A tryptophan on a helix is the landmark of this site on an NAD(P)-dependent oxidoreductase from Pseudomonadota. Nearby lies a loop in which two phenylalanines flank a glycine. The binder is an antibody Fv. Every structure and outcome here is computed, and none is measured.

Target sequence: MVNQLCIAGIVQGLAEGMALAKAADLNIPAVMETIAEAAAGSWQMSNRWKTMAAGEYEFGFAVDWMRKDLGIALREVSRLGGTAPLAALVDQFYADVQHEGGGQWDTSSLLTRLQR

Starting binder: VH: QVQLTESGPGLVAPSQSLSITCTVSGFSLTQYPVHWVRQPPGKGLEWLVVISIFGSTAYNSALKSRLSISKDNSKSQVFLKMNSLQTDDTAMYYCARLDGDYYWGQGTTLTVSS VL: DIELTQSPATLSVTPGDSVSLSCRASQSVKKSLHWYQQKSHESPRLLIKYASKLASGIPSRFSGSGSGTDFTLSINSVETEDFGMYFCQQSHGMKYTFGGGTKLEIK

Co-folded model of the target and the binder:
């Protein structure tokens, strides 16, 4: 549960950073390889930036699985009297990905929402 | 070269348990889920179970009480167990990768007979 | 679990005919419907994924259409190597299911 709450924020932040880098026509490999070894780095960044740049999502951990896990985590947070507003928002972003037919896509497919 | 290879006991007596191993190569169990599917002789395909890259599982509802799945990422192996075997569990058992390009093993035959 | 109903159960045709095979889902699977061919004593072979995307190495005489609950596999000008079993499979959600199959046989 805790891991999925963290991943939701990490992957959404990664998707927004990738969308910026693409829109600004940056050298994506140079940027991502540098950042991956710095404070903004994560396992998700290191293992997903290449496939995200290529638009490839038919692998990994499905959005359907992630939404199941986020649902469990959000119900437990609420039961304990707490809040997880970022995770709740990202869960809705994953609902948008499912609506597009991406239920079996890797969790990094949040980037597809940010591209036209 | 992506490859999946099933290894099982071949013949098992009724009421006993099945244990089948799927060994994968050419891809990582940290990148792709693995599915088990069976096919009774002369019949259609029956999906059994999946294990996700992080170890979460989903089971065919009709068989859930008798099935378990696990894996060892470092050995590239996925393990299927089925309890309380009956003669109608006689089938070809496949492991498969059903993401990106799809890959099936050749299957291993299980016969449940006394 | 989502049920997939294939029809007809058997389809007898002459090489050169064009045919359509049907798959109906008990609830919407959106575009997450895939088609396989299986010949005797072989593992299934993917033909179409996501309703209409031709799998790698599959001849263009195969095509798929549909969305939601109703799906069709079409074979334009059946060839002798096309005879065998055809299955649909859904991947909507975490639990997959297969249809009962359609046998394509020579008339």
């Amino acid at each position: 549960m805790v891991n999925q709450l963290c991943i939701a924020g990490i992957v959404q932040g990664l998707a927004e950073g990738m969308a910026l880098a693409k829109a600004a026509d940056l050298n994506i490999p140079a940027v991502m390889e540098t950042i991956a070894e710095a404070a903004a780095g994560s396992w998700q960044m290191s293992n997903r930036w290449k496939t995200m740049a290529a638009g490839e999502y038919e692998f990994g951990f499905a959005v359907d699985w992630m939404r199941k896990d986020l649902g469990i985590a959000l119900r437990e947070v609420s039961r304990l009297g707490g809040t997880a507003p970022l995770a709740a928002l990202v869960d809705q972003f994953y609902a948008d990905v499912q609506h597009e037919g991406g239920g079996q896509w890797d969790t990094s497919s949040l980037l597809t929402r940010l591209q036209r | 070269q992506v490859q999946l290879t099933e290894s099982g006991p071949g013949l098992v007596a009724p009421s006993q348990s099945l244990s089948i191993t799927c060994t994968v190569s050419g891809f990582s169990l940290t990148q792709y889920p693995v599915h088990w599917v069976r096919q009774p002789p002369g019949k259609g395909l029956e999906w059994l179970v999946v294990i996700s890259i992080f170890g979460s599982t989903a089971y065919n509802s009709a068989l859930k009480s008798r099935l378990s799945i696990s894996k060892d990422n470092s050995k590239s192996q996925v393990f299927l167990k089925m309890n309380s075997l009956q003669t109608d569990d006689t089938a070809m058992y496949y492991c498969a990768r059903l993401d990106g390009d799809y890959y099936w093993g050749q299957g291993t035959t299980l016969t449940v007979s006394s | 679990d989502i049920e997939l109903t294939q029809s007809p159960a058997t389809l007898s045709v002459t090489p050169g005919d064009s045919v359509s095979l049907s798959c109906r889902a008990s609830q919407s699977v959106k575009k997450s419907l895939h088609w396989y061919q299986q010949k005797s004593h072989e593992s299934p072979r993917l033909l179409i994924k996501y309703a209409s995307k031709l799998a790698s190495g599959i001849p263009s005489r195969f095509s798929g259409s549909g969305s939601g609950t109703d799906f069709t596999l079409s074979i334009n000008s059946v060839e002798t190597e096309d005879f065998g079993m055809y299955f649909c499979q859904q991947s909507h959600g975490m639990k997959y299911t297969f249809g009962g199959g359609t046998k394509l046989e020579i008339k």

Heavy- and light-chain residues carry the prefixes H: and L:, and unprefixed residues belong to the target. Numbering is sequential along each chain rather than by an antibody scheme.

At the start, the heavy chain covers the loop from E58 to F61, while CDR-L3 meets D64, K68 and Q104. Both chains touch the tryptophan, W65. Each mutant is compared with the parent sequence, the best design up to that point.

## Positions H:31 and H:54

Does H:Q31I/H:F54L compromise recognition of the target? Yes, predicted recognition is severely compromised. In the parent sequence, H:Q31 of CDR-H1 makes a backbone-to-backbone hydrogen bond with G60, and H:F54 of CDR-H2 rests against F61. The mutant has no reliable modelled placement. Losing the aromatic pairing may matter, but the two mutations cannot be separated.

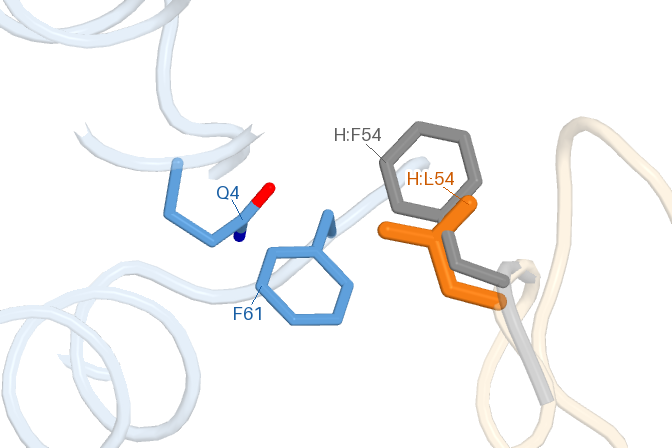
H:F54L near Q4 and F61, with the old side chain gray, the new one orange and target residues blue. Throughout, dashed lines are the polar contacts of just the one model drawn; the text goes by what most predictions agree on, which may be fewer bonds.

## Positions H:33, H:58 and L:96

What's the binding outcome of H:P33L/H:A58G/L:Y96H? A predicted reduction. Originally H:P33 grazes G60, H:A58 lies against W65, and L:Y96 both touches and hydrogen-bonds to Q104. No trustworthy complex emerges for the mutant. Glycine removes a methyl group and histidine has less reach than tyrosine, so several contacts could suffer together.

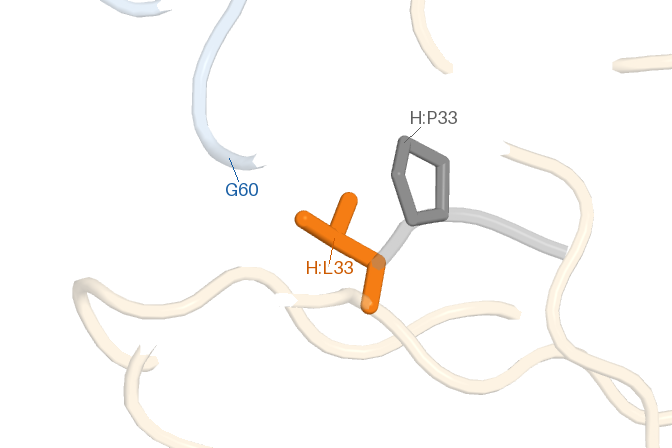
H:P33L beside G60.

## Position H:32

Does the binder bind the target better with H:Y32A? No, it is predicted to bind worse. The CDR-H1 tyrosine leans on F59, and with alanine the binding arrangement becomes uncertain. A methyl group probably cannot replace the broad face of the ring.

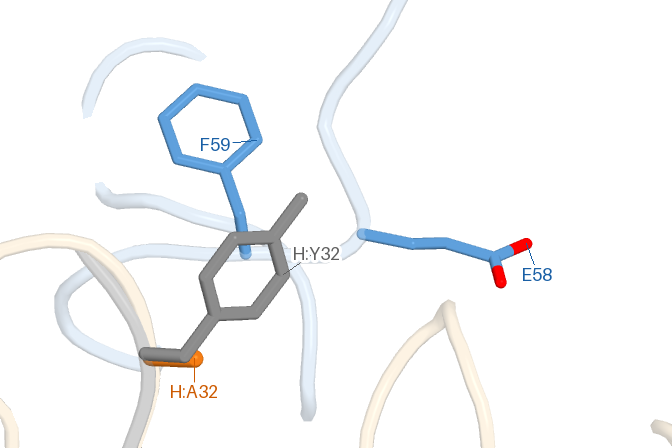
H:Y32A, overlaid on the parent sequence's pose, with E58 and F59.

## Position H:53

In which direction does H:I53V shift affinity? Downward; predicted affinity drops sharply. H:I53 in CDR-H2 fits against G60 and F61, whereas the valine mutant finds no dependable orientation. Valine is only one carbon smaller, which suggests that a close fit matters over this glycine, where the target's backbone is exposed.

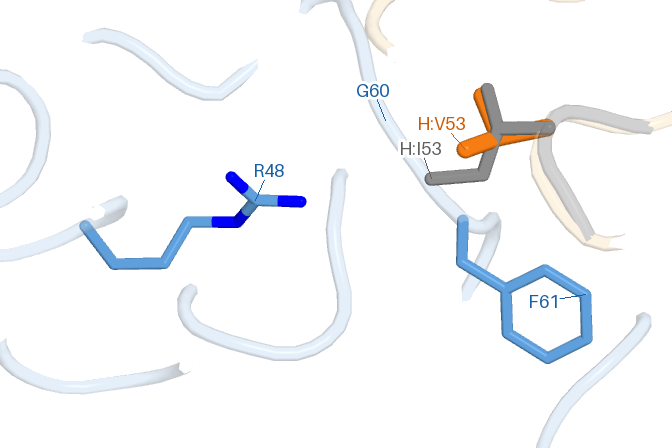
H:I53V, overlaid on the parent sequence's pose, with R48, G60 and F61.

## Positions H:33 and H:53

Does H:P33D/H:I53G reduce binding? Yes, it greatly reduces predicted binding. The proline only brushes G60, while the isoleucine covers G60 and F61, and the mutant cannot be placed convincingly. Given the valine result, removing the H:53 side chain could be enough, leaving the aspartate's own effect unknown.

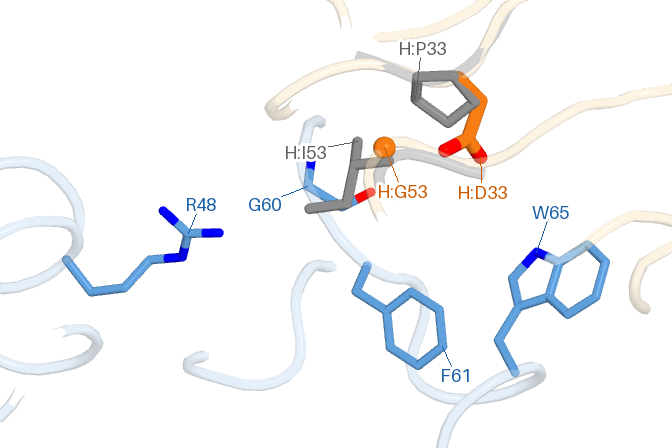
H:I53G and H:P33D, overlaid on the parent sequence's pose, with R48, G60, F61 and W65.

## Position H:99

Is H:D99Q a good idea or a bad one for binding? A good idea; predicted affinity rises. The CDR-H3 aspartate sits against E58 and F59. Glutamine keeps those contacts and adds hydrogen bonds to the backbone of F59 and Q104. The likely benefit is that a longer, neutral amide can donate hydrogen bonds while removing a negative charge beside E58. This mutant becomes the parent sequence.

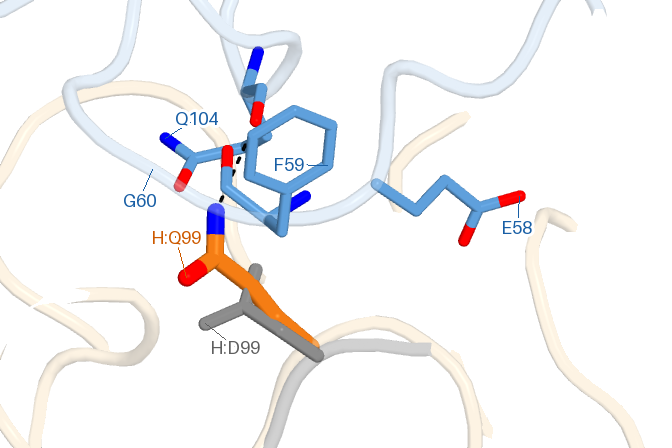
H:D99Q among E58, F59, G60 and Q104.

## Position H:32 again

Does H:Y32P compromise recognition? Yes, heavily, in the prediction. Where tyrosine lies against F59, proline leaves no credible model of the complex. It removes the aromatic ring and constrains the backbone, possibly disturbing the neighbouring bond between H:Q31 and G60 too.

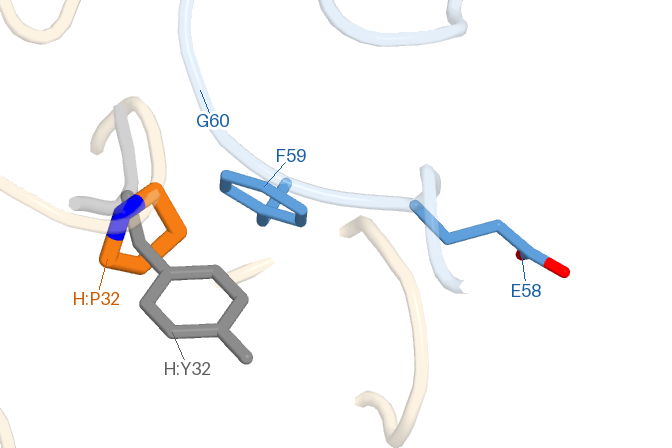
H:Y32P, overlaid on the parent sequence's pose, with E58, F59 and G60.

## Positions H:56 and L:96

What's the binding outcome of H:S56I/L:Y96L? A reduction in predicted binding. H:S56 touches W65 and L:Y96 hydrogen-bonds to Q104, but neither replacement holds a lasting contact. Leucine has no hydroxyl to offer, and isoleucine may be too bulky.

Elsewhere, H:I53 leaves F61, H:A58 leaves W65, and H:G100 loses its backbone bond with E58. H:Y32 gains a bond to the E58 backbone and L:Y50 settles against Q104, apparently without compensating.

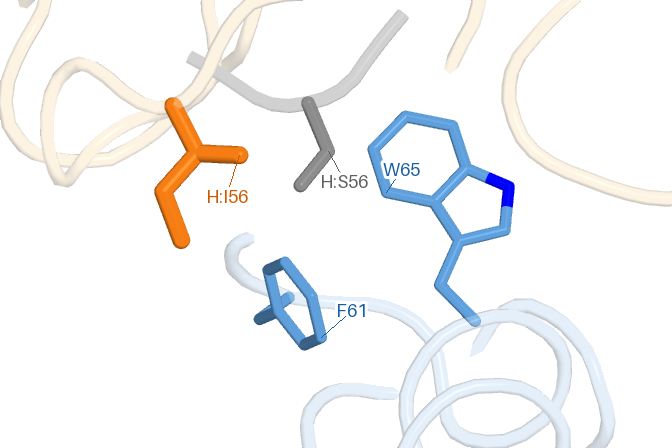
H:S56I near F61 and W65.

## Positions L:91 and L:94

Does the binder bind better with L:S91N/L:M94L? Yes, it is expected to bind better. In CDR-L3, asparagine keeps serine's backbone hydrogen bond to Q104 and also nestles against that residue, although L:Y96 loses its snug contact there. Leucine retains methionine's contacts with W65 and K68 and adds D64.

A branched, less flexible side chain may suit the tryptophan ring and the lysine's hydrocarbon stem, but neither mutation is tested alone. Both enter the parent sequence.

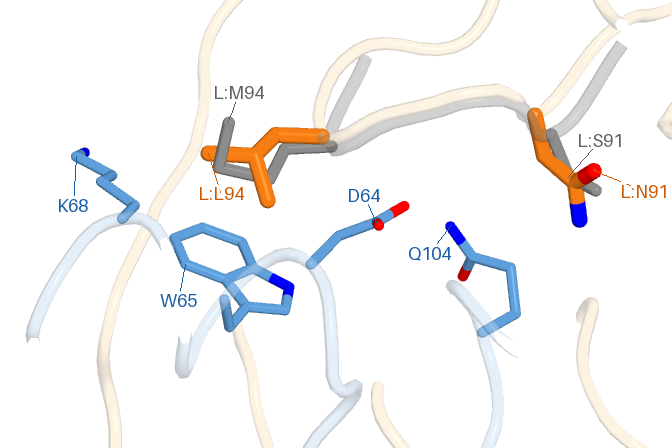
L:M94L and L:S91N with D64, W65, K68 and Q104.

## Positions H:52, H:54 and L:50

Which way does H:S52W/H:F54Y/L:Y50A shift affinity? Downward, according to the prediction. Serine at H:52 touches F61, and tryptophan extends this to A62 and W65. Tyrosine at H:54 keeps F61, exchanges W43 for I7 and hydrogen-bonds to Q44. Alanine in CDR-L2 gives up faint contacts with E58 and Q104.

H:S56 also gains F61, yet H:Q99 loses its bonds to the F59 and Q104 backbone. The bulkier CDR-H2 may gain surface at the cost of displacing CDR-H3.

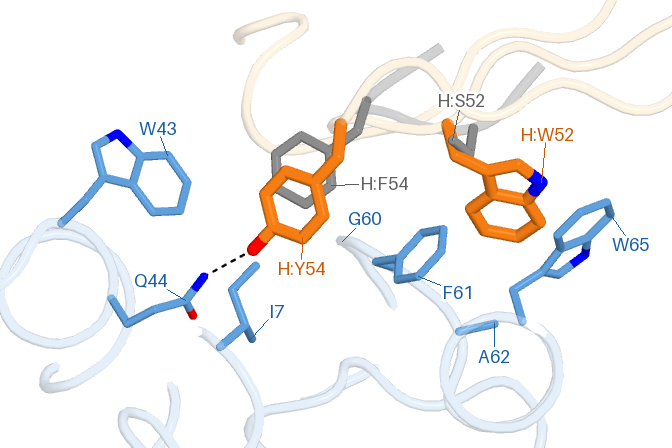
H:F54Y and H:S52W with I7, W43, Q44, F61, A62 and W65.

## Positions H:32, H:100 and L:92

Does H:Y32F/H:G100T/L:H92F reduce binding? Yes, predicted binding falls steeply. H:F32 still meets F59, and H:T100 bonds to the backbone of E58, which glycine only skims in this parent sequence. L:F92 loses the histidine's marginal contact with D64.

L:Y96 regains its close fit against Q104, but H:Q99 loses its contacts with E58 and F59, including the F59 hydrogen bond. Threonine may crowd its neighbour, though the missing tyrosine hydroxyl could also contribute.

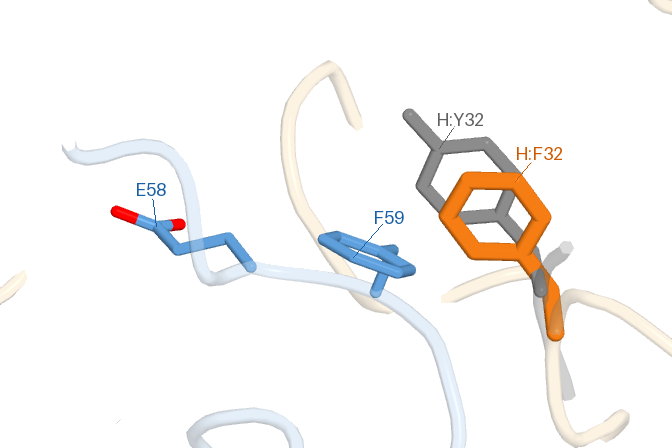
H:Y32F beside E58 and F59.

## Leucine at H:32

Is H:Y32L a good idea or a bad one? A bad idea; computed affinity drops substantially. Leucine touches F59 just as tyrosine does, so the contacts do not explain the loss. Taken with the other substitutions here, it suggests that the position needs tyrosine's particular shape or chemistry.

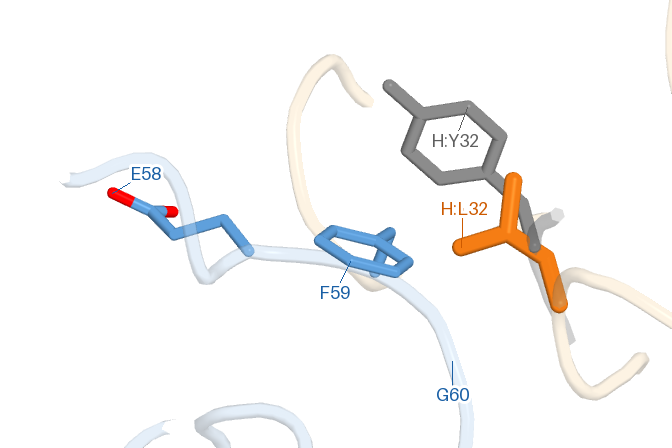
H:Y32L with E58, F59 and G60.

## Positions H:33, H:58 and L:50

Does H:P33E/H:A58S/L:Y50M compromise recognition? No, predicted recognition improves greatly. Proline merely brushes G60, whereas glutamate hydrogen-bonds to W65, presumably through the ring NH. H:S58 keeps alanine's contact with W65, and H:V50 and H:S52 now join it there. L:M50 trades slight contacts with E58 and Q104 for an equally slight one with G101.

H:Q99 moves off E58 and exchanges its bonds to F59 and Q104 for one to the G60 backbone. Closer enclosure of W65 plausibly explains the gain, although no single mutation can take the credit. All three join the parent sequence.

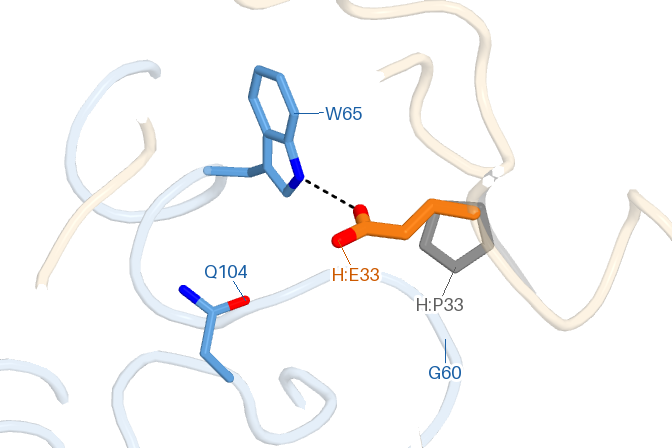
H:P33E with G60, W65 and Q104.

## Positions H:31 and L:32

What's the binding outcome of H:Q31E/L:S32N? No meaningful shift is predicted. H:E31 preserves the bond with G60, as fits an interaction made by the backbone. In CDR-L1, serine has no persistent contact, and asparagine only just reaches G101. The parent sequence is retained.

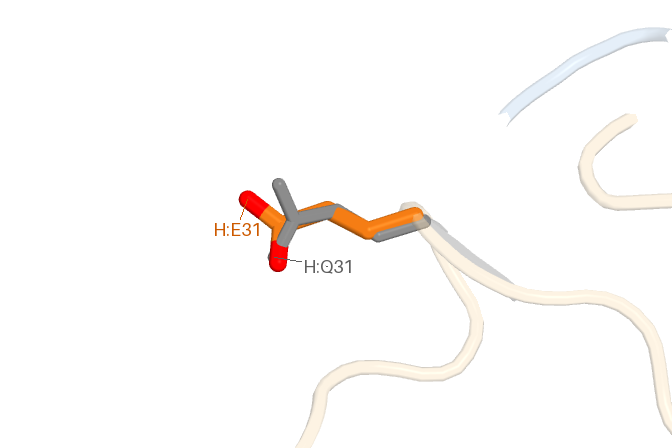
H:Q31E, with no target residue close enough to be drawn.

## Positions H:53, H:58 and L:94

Does the binder bind better with H:I53E/H:S58G/L:L94A? No, it is predicted to bind much worse. Glutamate keeps isoleucine's contacts with G60 and F61 and adds a bond to the F61 backbone, but it brings a negative charge close to D106. Glycine retains little of serine's contact with W65, and alanine loses leucine's hold on D64, W65 and K68. Repulsion and a less covered tryptophan probably both contribute.

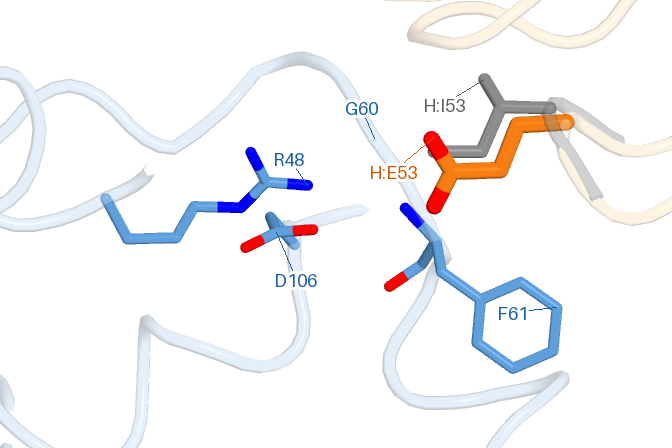
H:I53E with R48, G60, F61 and D106.

## What the target favors

The best design carries H:P33E/H:A58S/H:D99Q/L:Y50M/L:S91N/L:M94L. Its modelled interface is confident, and it is predicted to bind far better than the start.

Final binder: VH: QVQLTESGPGLVAPSQSLSITCTVSGFSLTQYEVHWVRQPPGKGLEWLVVISIFGSTSYNSALKSRLSISKDNSKSQVFLKMNSLQTDDTAMYYCARLQGDYYWGQGTTLTVSS VL: DIELTQSPATLSVTPGDSVSLSCRASQSVKKSLHWYQQKSHESPRLLIKMASKLASGIPSRFSGSGSGTDFTLSINSVETEDFGMYFCQQNHGLKYTFGGGTKLEIK

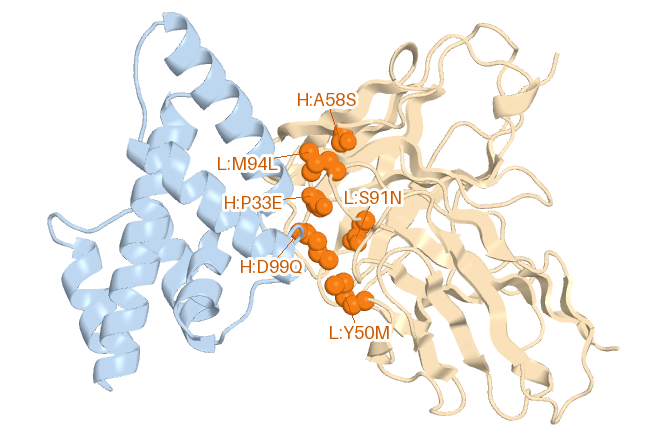
The final complex, with the target pale blue, the binder pale orange and side chains that differ from the start as orange spheres.

Around W65, the predictions favor a hydrogen-bond acceptor such as H:E33, small neighbours at H:52, H:56 and H:58, and nonpolar cover from H:V50 and L:L94. Along the loop, they favor tyrosine at H:32 against F59, isoleucine at H:53 over G60 and F61, and a neutral amide at H:99. These three preferences rest on single mutations and are the best supported.

The modelled interface also keeps H:F54 against W43 and F61, L:N91 and L:Y96 at Q104, and a salt bridge from framework residue L:K49 to E58. Backbone hydrogen bonds come from H:Q31, H:G100 and L:G93.

The predictions disfavor replacing H:Y32, shortening H:I53 and placing an acid at H:99. With less certainty, they argue against an acid near D106, extra bulk in CDR-H2 or at H:100, and loss of the L:Y96 hydroxyl or of the side chains covering W65.